# Designing a minibinder for an (S)-ureidoglycine aminohydrolase cupin domain protein

The target is an (S)-ureidoglycine aminohydrolase cupin domain-containing protein from Pseudomonadota.

Target sequence: MTIRVFQAVTQQQLTDLKIPETTAFLDDLGSSGNPQAPIAAGLFRMGQGEAMPYTYEFDEFKLVLEGEMTVTEEAGTVHELKAGDLIQFSAGAKVKFSSRSSGLAFYVAQR

Starting binder sequence: RIYSPSEILEAARRDPALAALVRESAAELAAEHGIDIDEPGGKERLRRSRVGHAVFVYADYEAQRYLNQ

Here is the predicted structure of the unmutated complex.
Amino acid sequence: MTIRVFQAVTQQQLTDLKIPETTAFLDDLGSSGNPQAPIAAGLFRMGQGEAMPYTYEFDEFKLVLEGEMTVTEEAGTVHELKAGDLIQFSAGAKVKFSSRSSGLAFYVAQR
Amino acid sequence: RIYSPSEILEAARRDPALAALVRESAAELAAEHGIDIDEPGGKERLRRSRVGHAVFVYADYEAQRYLNQ
Repeated sequence: MTIRVFQAVTQQQLTDLKIPETTAFLDDLGSSGNPQAPIAAGLFRMGQGEAMPYTYEFDEFKLVLEGEMTVTEEAGTVHELKAGDLIQFSAGAKVKFSSRSSGLAFYVAQR
Repeated sequence: RIYSPSEILEAARRDPALAALVRESAAELAAEHGIDIDEPGGKERLRRSRVGHAVFVYADYEAQRYLNQ
């Protein structure tokens, strides 16, 4: 099968990351299954709380679908994103994720 | 400080407590979702599941907290 439809994904309940100081949820929805050029797509939801640190060892695009997300670079630069904003991460990026209220993002990563 | 997965792995080579924390954290969240990573094929089943990356992110967070104490 070469075509797959994922319906109503923004309504899906996502896995609670169980991080006590932050409100974060994440699931991969699917992957390409191609080991030479793997692509994974999924959803990340974040509410209010402490910022969640993360280091990319792969490339990723993240599109905010709902609400807002804050991405803070390790060096201190702050990116405030809202619905419709797309951010690109390259391998080596060190950031913290947070939201002043809540946000939902779709991502595609090469992993 | 924000550590990469590679930096965490290097630190874990010299710190058995960190290595155990990473393994136990991954096993814990995986088990909450019905995946036993210690059985044959369990790690591959986790990798292919919808929760595999969430498990990675959780274990990464626990390692970050340990290294920043």

All structures and outcomes here are computed predictions, with no experimental confirmation.

## E10R, H33Q and K43R

What do the binder changes E10R, H33Q and K43R do to the predicted strength of the complex?

Result: Nothing notable, so the starting design stays. In helix 2, H33 rests against target T15, which Q33 only grazes. Positions 10 and 43 make no lasting target contact before or after. Binder V51 also loses its contact with T15, while binder F56 gains one with target Y54, perhaps an even trade.

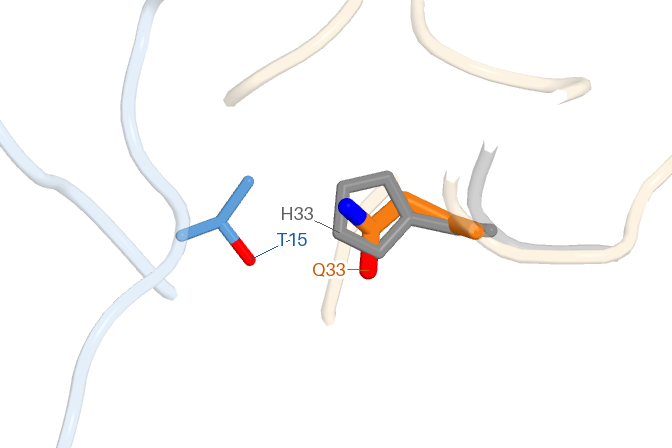
H33Q beside target T15, with the old side chain in gray, the new one in orange and the target in blue. Here and below, any dashes link polar atoms that lie close in one sampled model; the text goes by what most predictions agree on, which may be fewer bonds.

## V51Y, A54F and Y58M

Do V51Y, A54F and Y58M cost us anything in predicted binding?

Result: Yes, a great deal of predicted binding is lost, and the variant is dropped. In the starting helix 4, V51 and A54 lie against target T15, A54 also meets target L26, and Y58 leans on target K18. The variant cannot be placed reliably on the target, so its contacts are unknown. Two aromatic rings may overcrowd a space suited to small side chains, but no single change can be blamed.

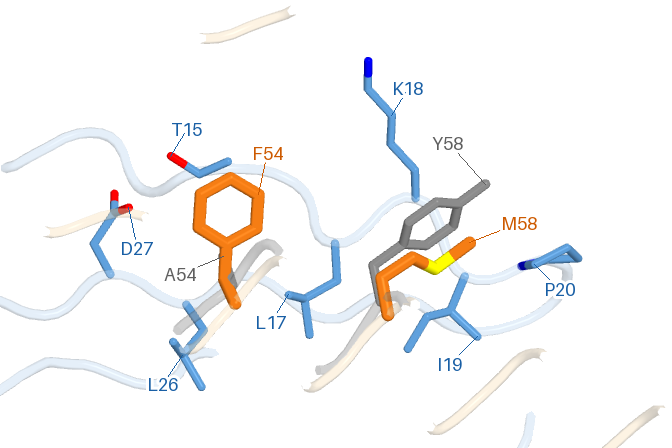
A54F and Y58M, with target residues including T15, K18 and L26.

## L21I, H33Q and Y58H

Does the variant with L21I, H33Q and Y58H gain or lose predicted affinity?

Result: It gains predicted affinity and becomes the best design so far. In helix 4, H58 keeps the tyrosine's contact with target K18 and adds hydrogen bonds to the backbone of target L17 and K18. Position 21 has no steady target contact, and Q33 again only brushes target T15. A compact polar ring that can reach the backbone is the likeliest explanation, although Y58H is not tested alone.

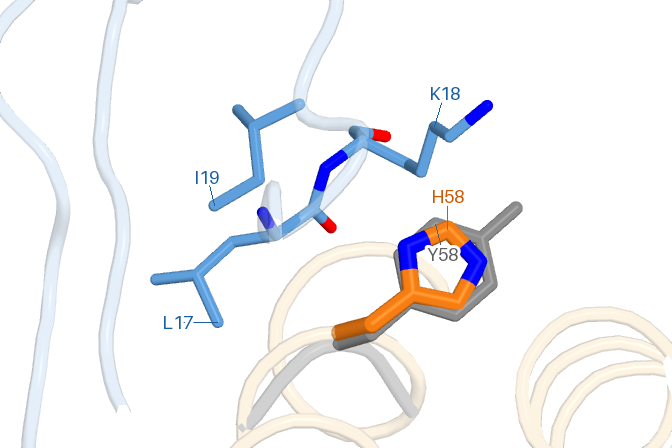
Y58H with target L17, K18 and I19.

## P5Y and P40L

If the best design so far acquires P5Y and P40L, which way is binding expected to move?

Result: Downward, most likely, so neither is kept. P5, in helix 1, sits against target T55 and E57. Tyrosine touches E57 and makes a backbone hydrogen bond to it, but leaves T55. Binder S4 also loses T55, and binder S6 loses its backbone bond to E57. Loop position 40 has no stable target contact, which suggests that the disturbance around position 5 matters more.

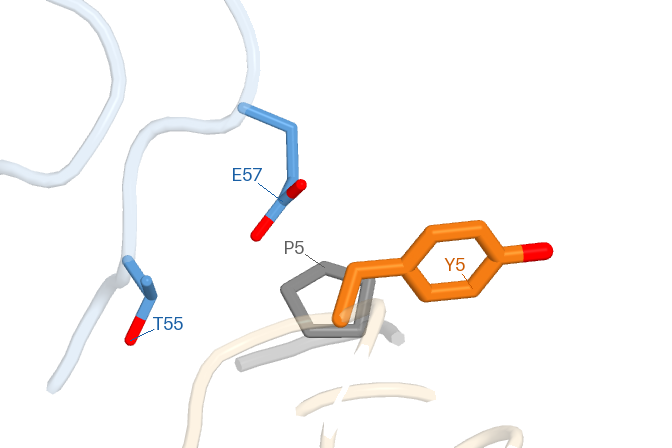
P5Y with target T55 and E57.

## E24D

Does E24D damage predicted binding to the target?

Result: It doesn't; predicted binding is stable, and the change is not adopted. Neither acid at this helix 2 position engages the target consistently, so shortening the side chain has little to disturb.

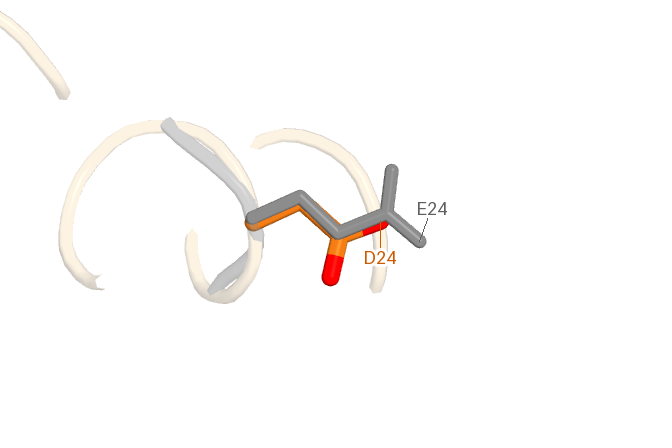
E24D, with no target residue near enough to draw.

## E62M

Does E62M reduce the binder's predicted affinity?

Result: No, predicted affinity seems to increase, and M62 joins the best design so far. In helix 4, glutamate only skims target K18, and methionine only skims target P20. A nonpolar side chain may suit the neighborhood of a proline better, but such faint contacts do not explain the gain.

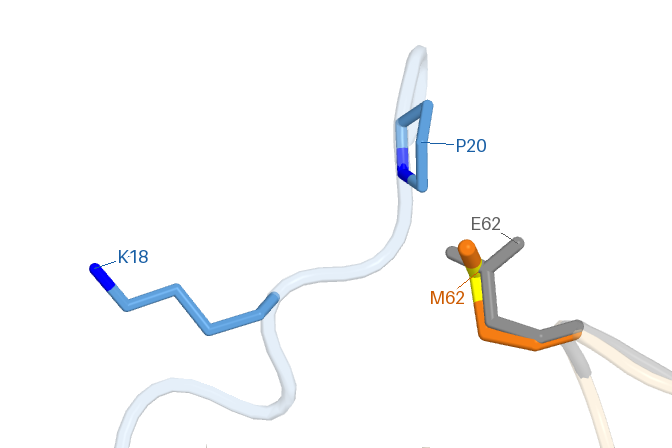
E62M with target K18 and P20.

## I2L

What does I2L do to the modelled strength of the complex?

Result: Nothing notable, and I2 stays. From the binder's opening loop, isoleucine nestles among target P53, E74, K94, V95 and K96. Leucine keeps only the packing and backbone hydrogen bond with K94, and binder E7 loses its salt bridge to that lysine. Other contacts may compensate: binder S4 shifts from target T55 to E57, and binder V57 meets target Y54.

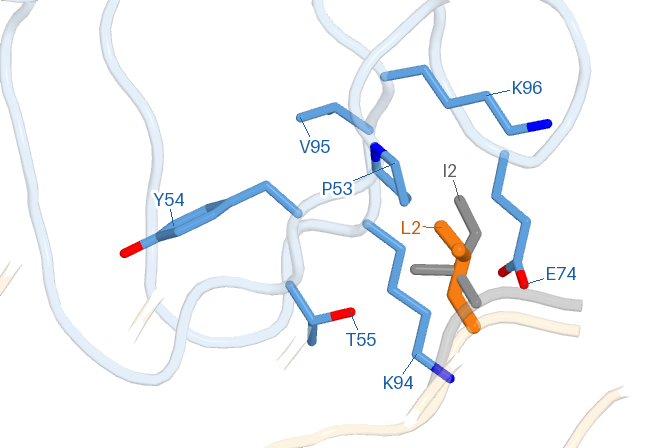
I2L with target residues including P53, E74, K94, V95 and K96.

## R50K and H53F

Do R50K and H53F cost us anything in predicted binding?

Result: No cost; predicted binding holds, though neither change is carried forward. In the loop before helix 4, lysine preserves arginine's salt bridge to target D27 and its backbone hydrogen bond with target D28. Within that helix, F53 fits against target L26, F58 and R111 as histidine does, but cannot hydrogen-bond to target Y54. Keeping a charge at one position and a ring at the other appears sufficient.

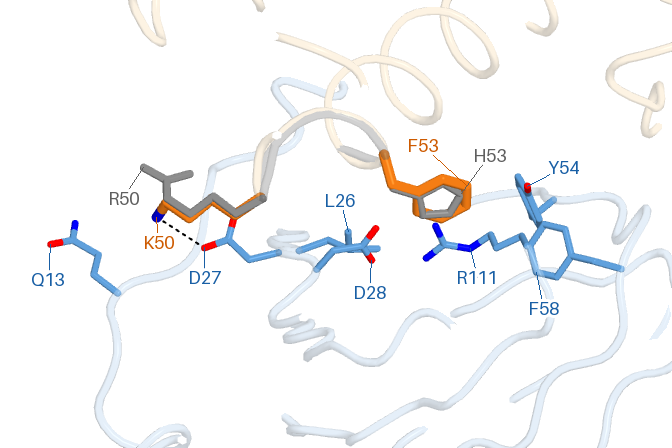
R50K and H53F, with target residues including L26, D27, D28, Y54, F58 and R111.

## L29V and Y61A

Does the variant with L29V and Y61A gain or lose predicted affinity?

Result: Neither; predicted affinity is about the same, and the variant is set aside. In helix 2, V29 gives up leucine's faint contacts with target D16, L17 and K18. In helix 4, Y61 spans target I19, P20 and P53, whereas alanine reaches only I19. Binder M62 now settles against I19 and P20, which may make up for the missing ring.

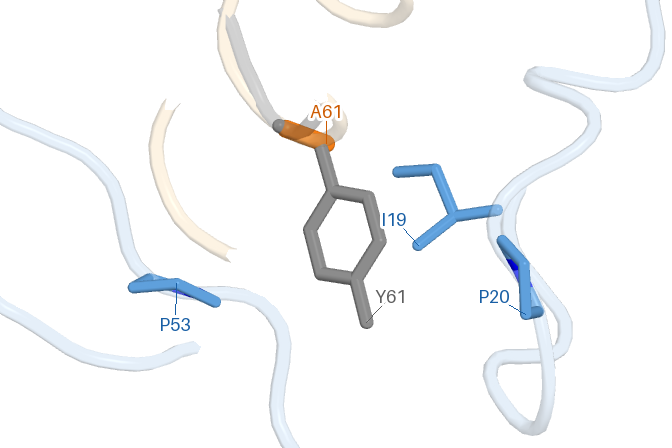
Y61A with target I19, P20 and P53.

## H53F

If the best design so far acquires H53F alone, which way is binding expected to move?

Result: Probably nowhere, so H53 remains. Phenylalanine again keeps the contacts with target L26, F58 and R111 while losing the hydrogen bond to target Y54. With the change isolated, that bond looks dispensable, although new bonds from binder I2 to target E74 and binder S4 to target E57 may offset its loss.

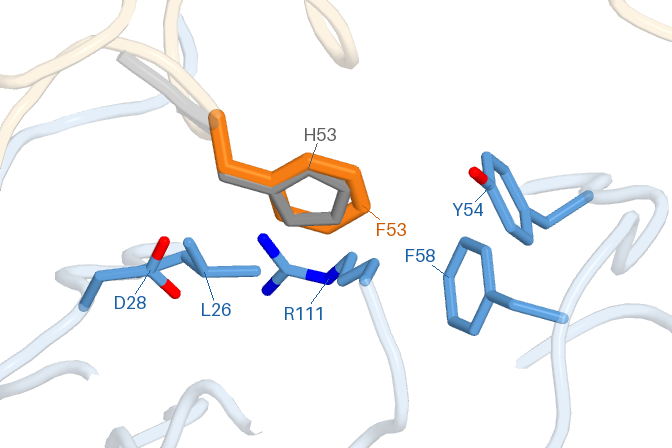
H53F with target L26, D28, Y54, F58 and R111.

## I2L, P5F and Q33H

Do I2L, P5F and Q33H damage predicted binding?

Result: They don't; predicted binding is stable, and the best design so far stands. L2 again holds only target K94. F5 leaves target T55 and hardly reaches E57, while H33 touches target T15 more lightly than Q33 now does. New hydrogen bonds from binder S4 to target E57 and binder H53 to target R111 may balance these losses. In this combination, at least, P5 can be replaced.

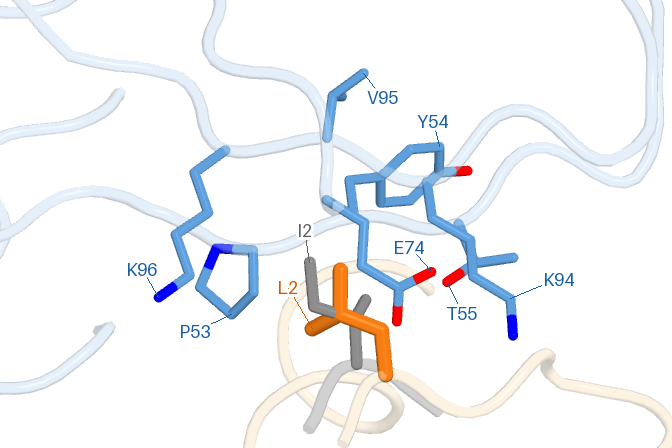
I2L with target residues including P53, T55, E74 and K94.

## R50H

Does R50H reduce the binder's predicted affinity?

Result: No, predicted affinity seems steady, and R50 is retained. Histidine replaces the salt bridge to target D27 with a hydrogen bond, and the backbone pairing with target D28 survives. This suggests that D27 can accept a polar partner without a full positive charge.

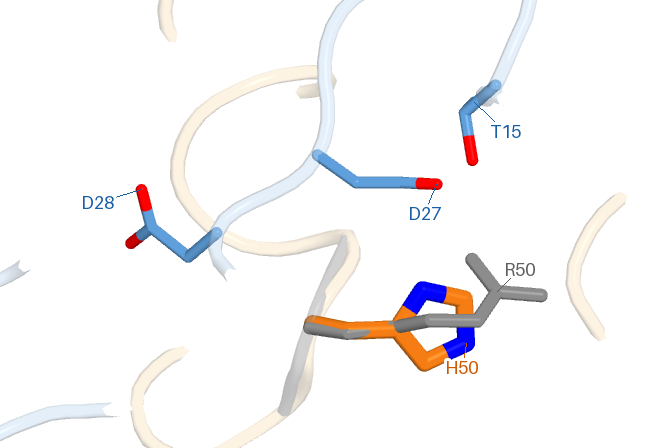
R50H with target T15, D27 and D28.

## S4T and D60E

What do S4T and D60E do to the predicted strength of the complex?

Result: They are predicted to weaken it, and both are discarded. In the opening loop, T4 keeps serine's contact with target T55 and adds a hydrogen bond to target E57. In helix 4, the longer acid swaps glancing contacts with target P53 and Y54 for one with T55. Meanwhile, binder I2 loses target E74 and V95, and binder E7 loses its salt bridge to target K94. Those losses may contribute, but I2L tolerates similar ones, so the contacts leave the drop partly unexplained.

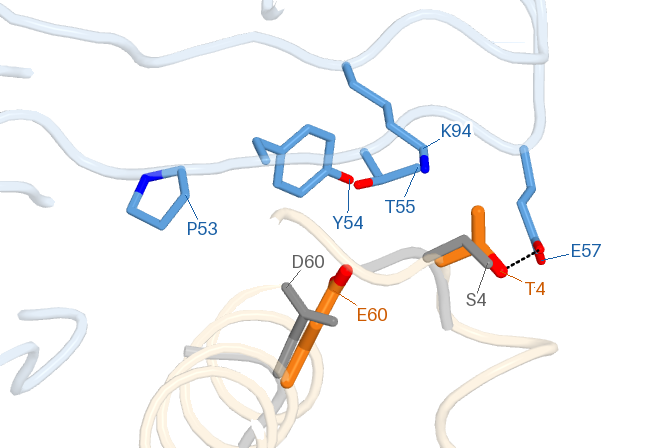
S4T and D60E with target P53, Y54, T55, E57 and K94.

## E32D

Does E32D cost us anything in predicted binding?

Result: No cost; predicted binding holds, and E32 stays. The shorter acid in helix 2 still forms the salt bridge with target K18, and binder L29 now lies against that lysine too. A flexible lysine can plausibly reach a negative charge at either distance.

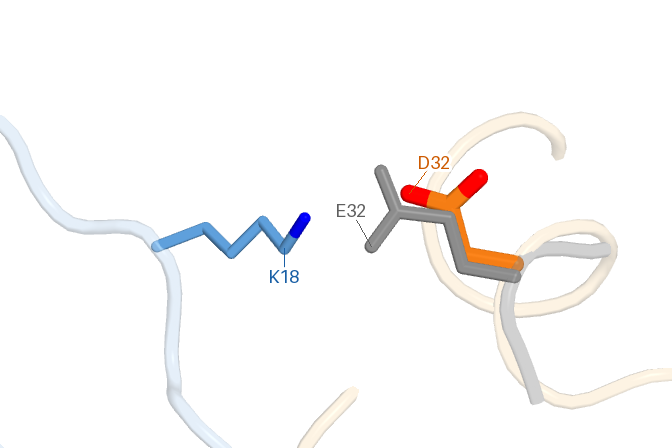
E32D with target K18.

## A54S and H58R

Does the variant with A54S and H58R gain or lose predicted affinity?

Result: Neither; predicted affinity is essentially unchanged, and the pair is not taken up. S54 loses alanine's contact with target T15, but stays against target L26 and hydrogen-bonds to its backbone. R58 shifts its packing from target K18 to L17 while keeping hydrogen bonds to the backbone of both. Position 54 remains small and position 58 still bonds to the backbone, which may be why the pair is tolerated.

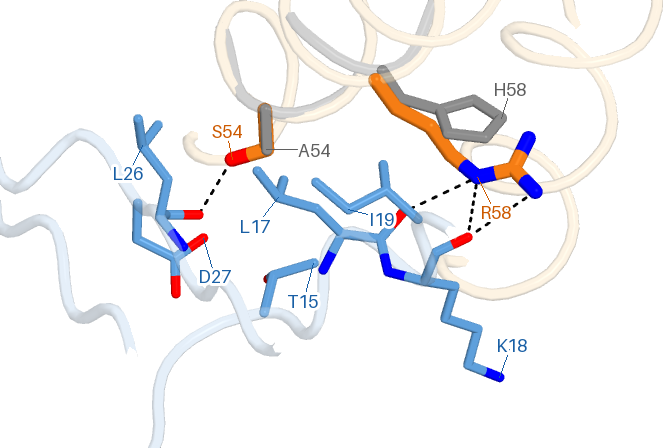
A54S and H58R, with target residues including T15, L17, K18 and L26.

## P5Y, E32W and Q64Y

If the best design so far acquires P5Y, E32W and Q64Y, which way is binding expected to move?

Result: Downward, most likely, and the variant is rejected. Y5 trades proline's fit against target T55 and E57 for a slight touch on E57. W32 lies against target K18 but cannot form the salt bridge. In helix 4, Y64 covers target P53 more fully than glutamine does. The losses may outweigh that added packing, though the three effects cannot be separated.

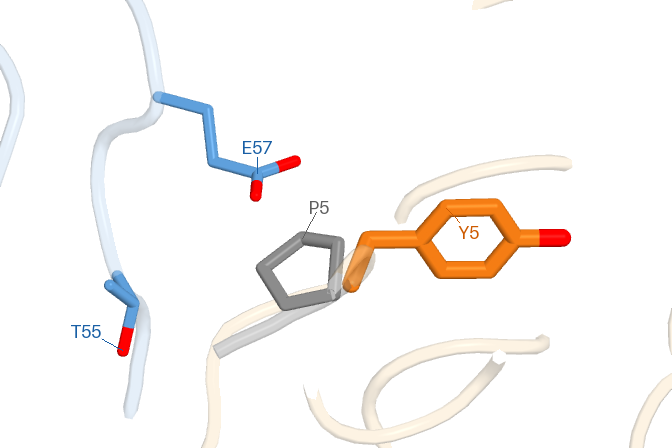
P5Y alongside target T55 and E57.

## P5K and H53Y

Do P5K and H53Y damage predicted binding?

Result: They do; predicted binding suffers, and neither is kept. K5 contacts target E57 and makes a backbone hydrogen bond to it, but no salt bridge. Target T55 loses its contacts with binder positions 3, 4 and 5. Y53 retains target L26, R111 and the hydrogen bond to Y54, but loses F58. Either the release of T55 or the altered fit of the ring could be responsible.

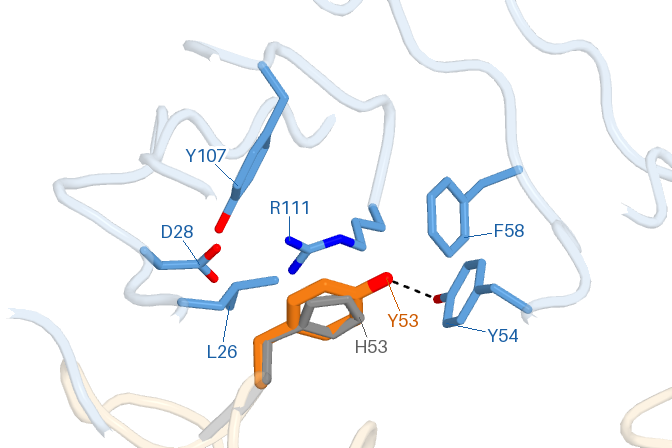
H53Y with target residues including L26, Y54, F58 and R111.

## D60T and Q64M

Do D60T and Q64M reduce the binder's predicted affinity?

Result: No, predicted affinity seems to increase, and both helix 4 changes enter the best design so far. D60 only grazes target P53 and Y54, and threonine makes no lasting contact. M64 rests on P53, which glutamine scarcely reaches. Nonpolar packing on the proline ring may help, as may removing an acid with no clear partner, and neither change can take the credit alone.

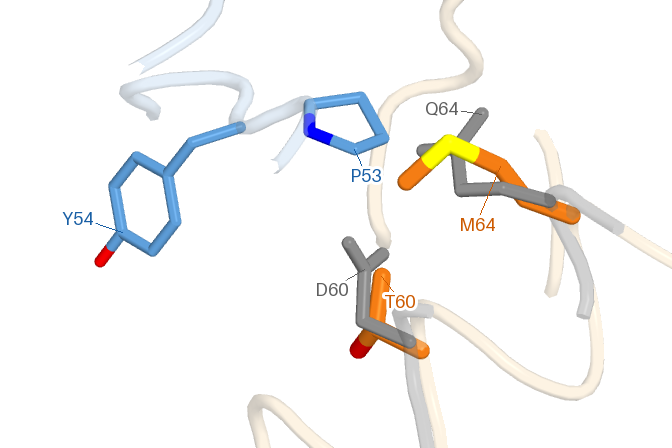
D60T and Q64M with target P53 and Y54.

## R50F

What does R50F do to the predicted strength of the complex?

Result: It is predicted to weaken it, so R50 stays. Here arginine hydrogen-bonds to target T15 and lies against target D27 in a salt bridge. Phenylalanine keeps only the backbone pairing with target D28. Lysine and histidine, both tolerated in earlier designs, each keep a polar link to D27, so losing that link is the likely cost.

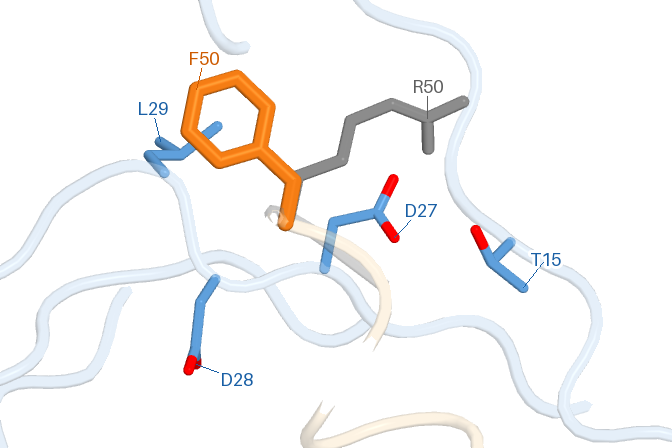
R50F with target T15, D27, D28 and L29.

## The final design

The overall best design carries L21I, H33Q, Y58H, D60T, E62M and Q64M. It is predicted to bind far better than the starting design, and its interface is modelled with confidence.

Final binder sequence: RIYSPSEILEAARRDPALAAIVRESAAELAAEQGIDIDEPGGKERLRRSRVGHAVFVHATYMAMRYLNQ

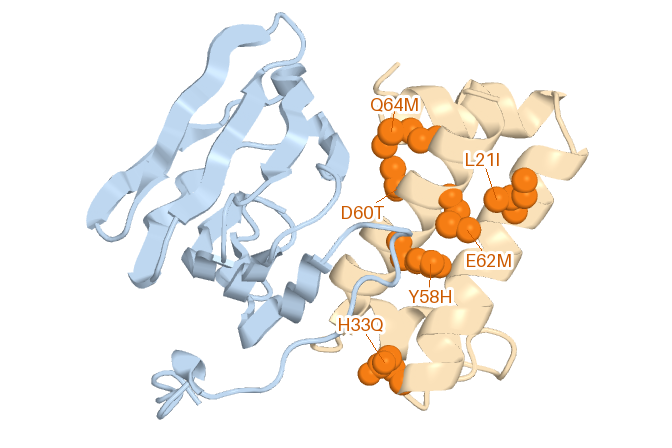
The whole final complex, with the target in pale blue, the binder in pale orange and the side chains that differ from the start as orange spheres.

## What this target wants from a binder

The predictions favor an interface carried by helix 4, the loop before it and the binder's N-terminus. At binder position 50, they favor a polar partner for target D27: arginine, lysine or histidine. Position 53 suits histidine or phenylalanine against target L26, F58 and R111. Positions 51 and 54 appear best kept small near target T15, while binder V57 supplies nonpolar contact with target L17, M52 and Y54.

Around target L17 and K18, the favored designs offer backbone hydrogen bonds from histidine or arginine at position 58, and a salt bridge from either acid at position 32. Toward the end of helix 4, they carry methionine at 62, and an uncharged T60 together with M64 near target P53. Binder Y61 covers target I19, P20 and P53, though alanine is tolerated there alongside L29V.

At the N-terminus, the predictions favor isoleucine or leucine at position 2 beside target K94, with binder residues 3 to 6 lying along target T55 and E57. Proline is the safest choice at position 5: variants with tyrosine or lysine fare worse and one with phenylalanine holds level, all in the company of other changes.

The predictions argue against phenylalanine at 50, against S4T with D60E, and most strongly against the combination of large rings at 51 and 54 with methionine at 58.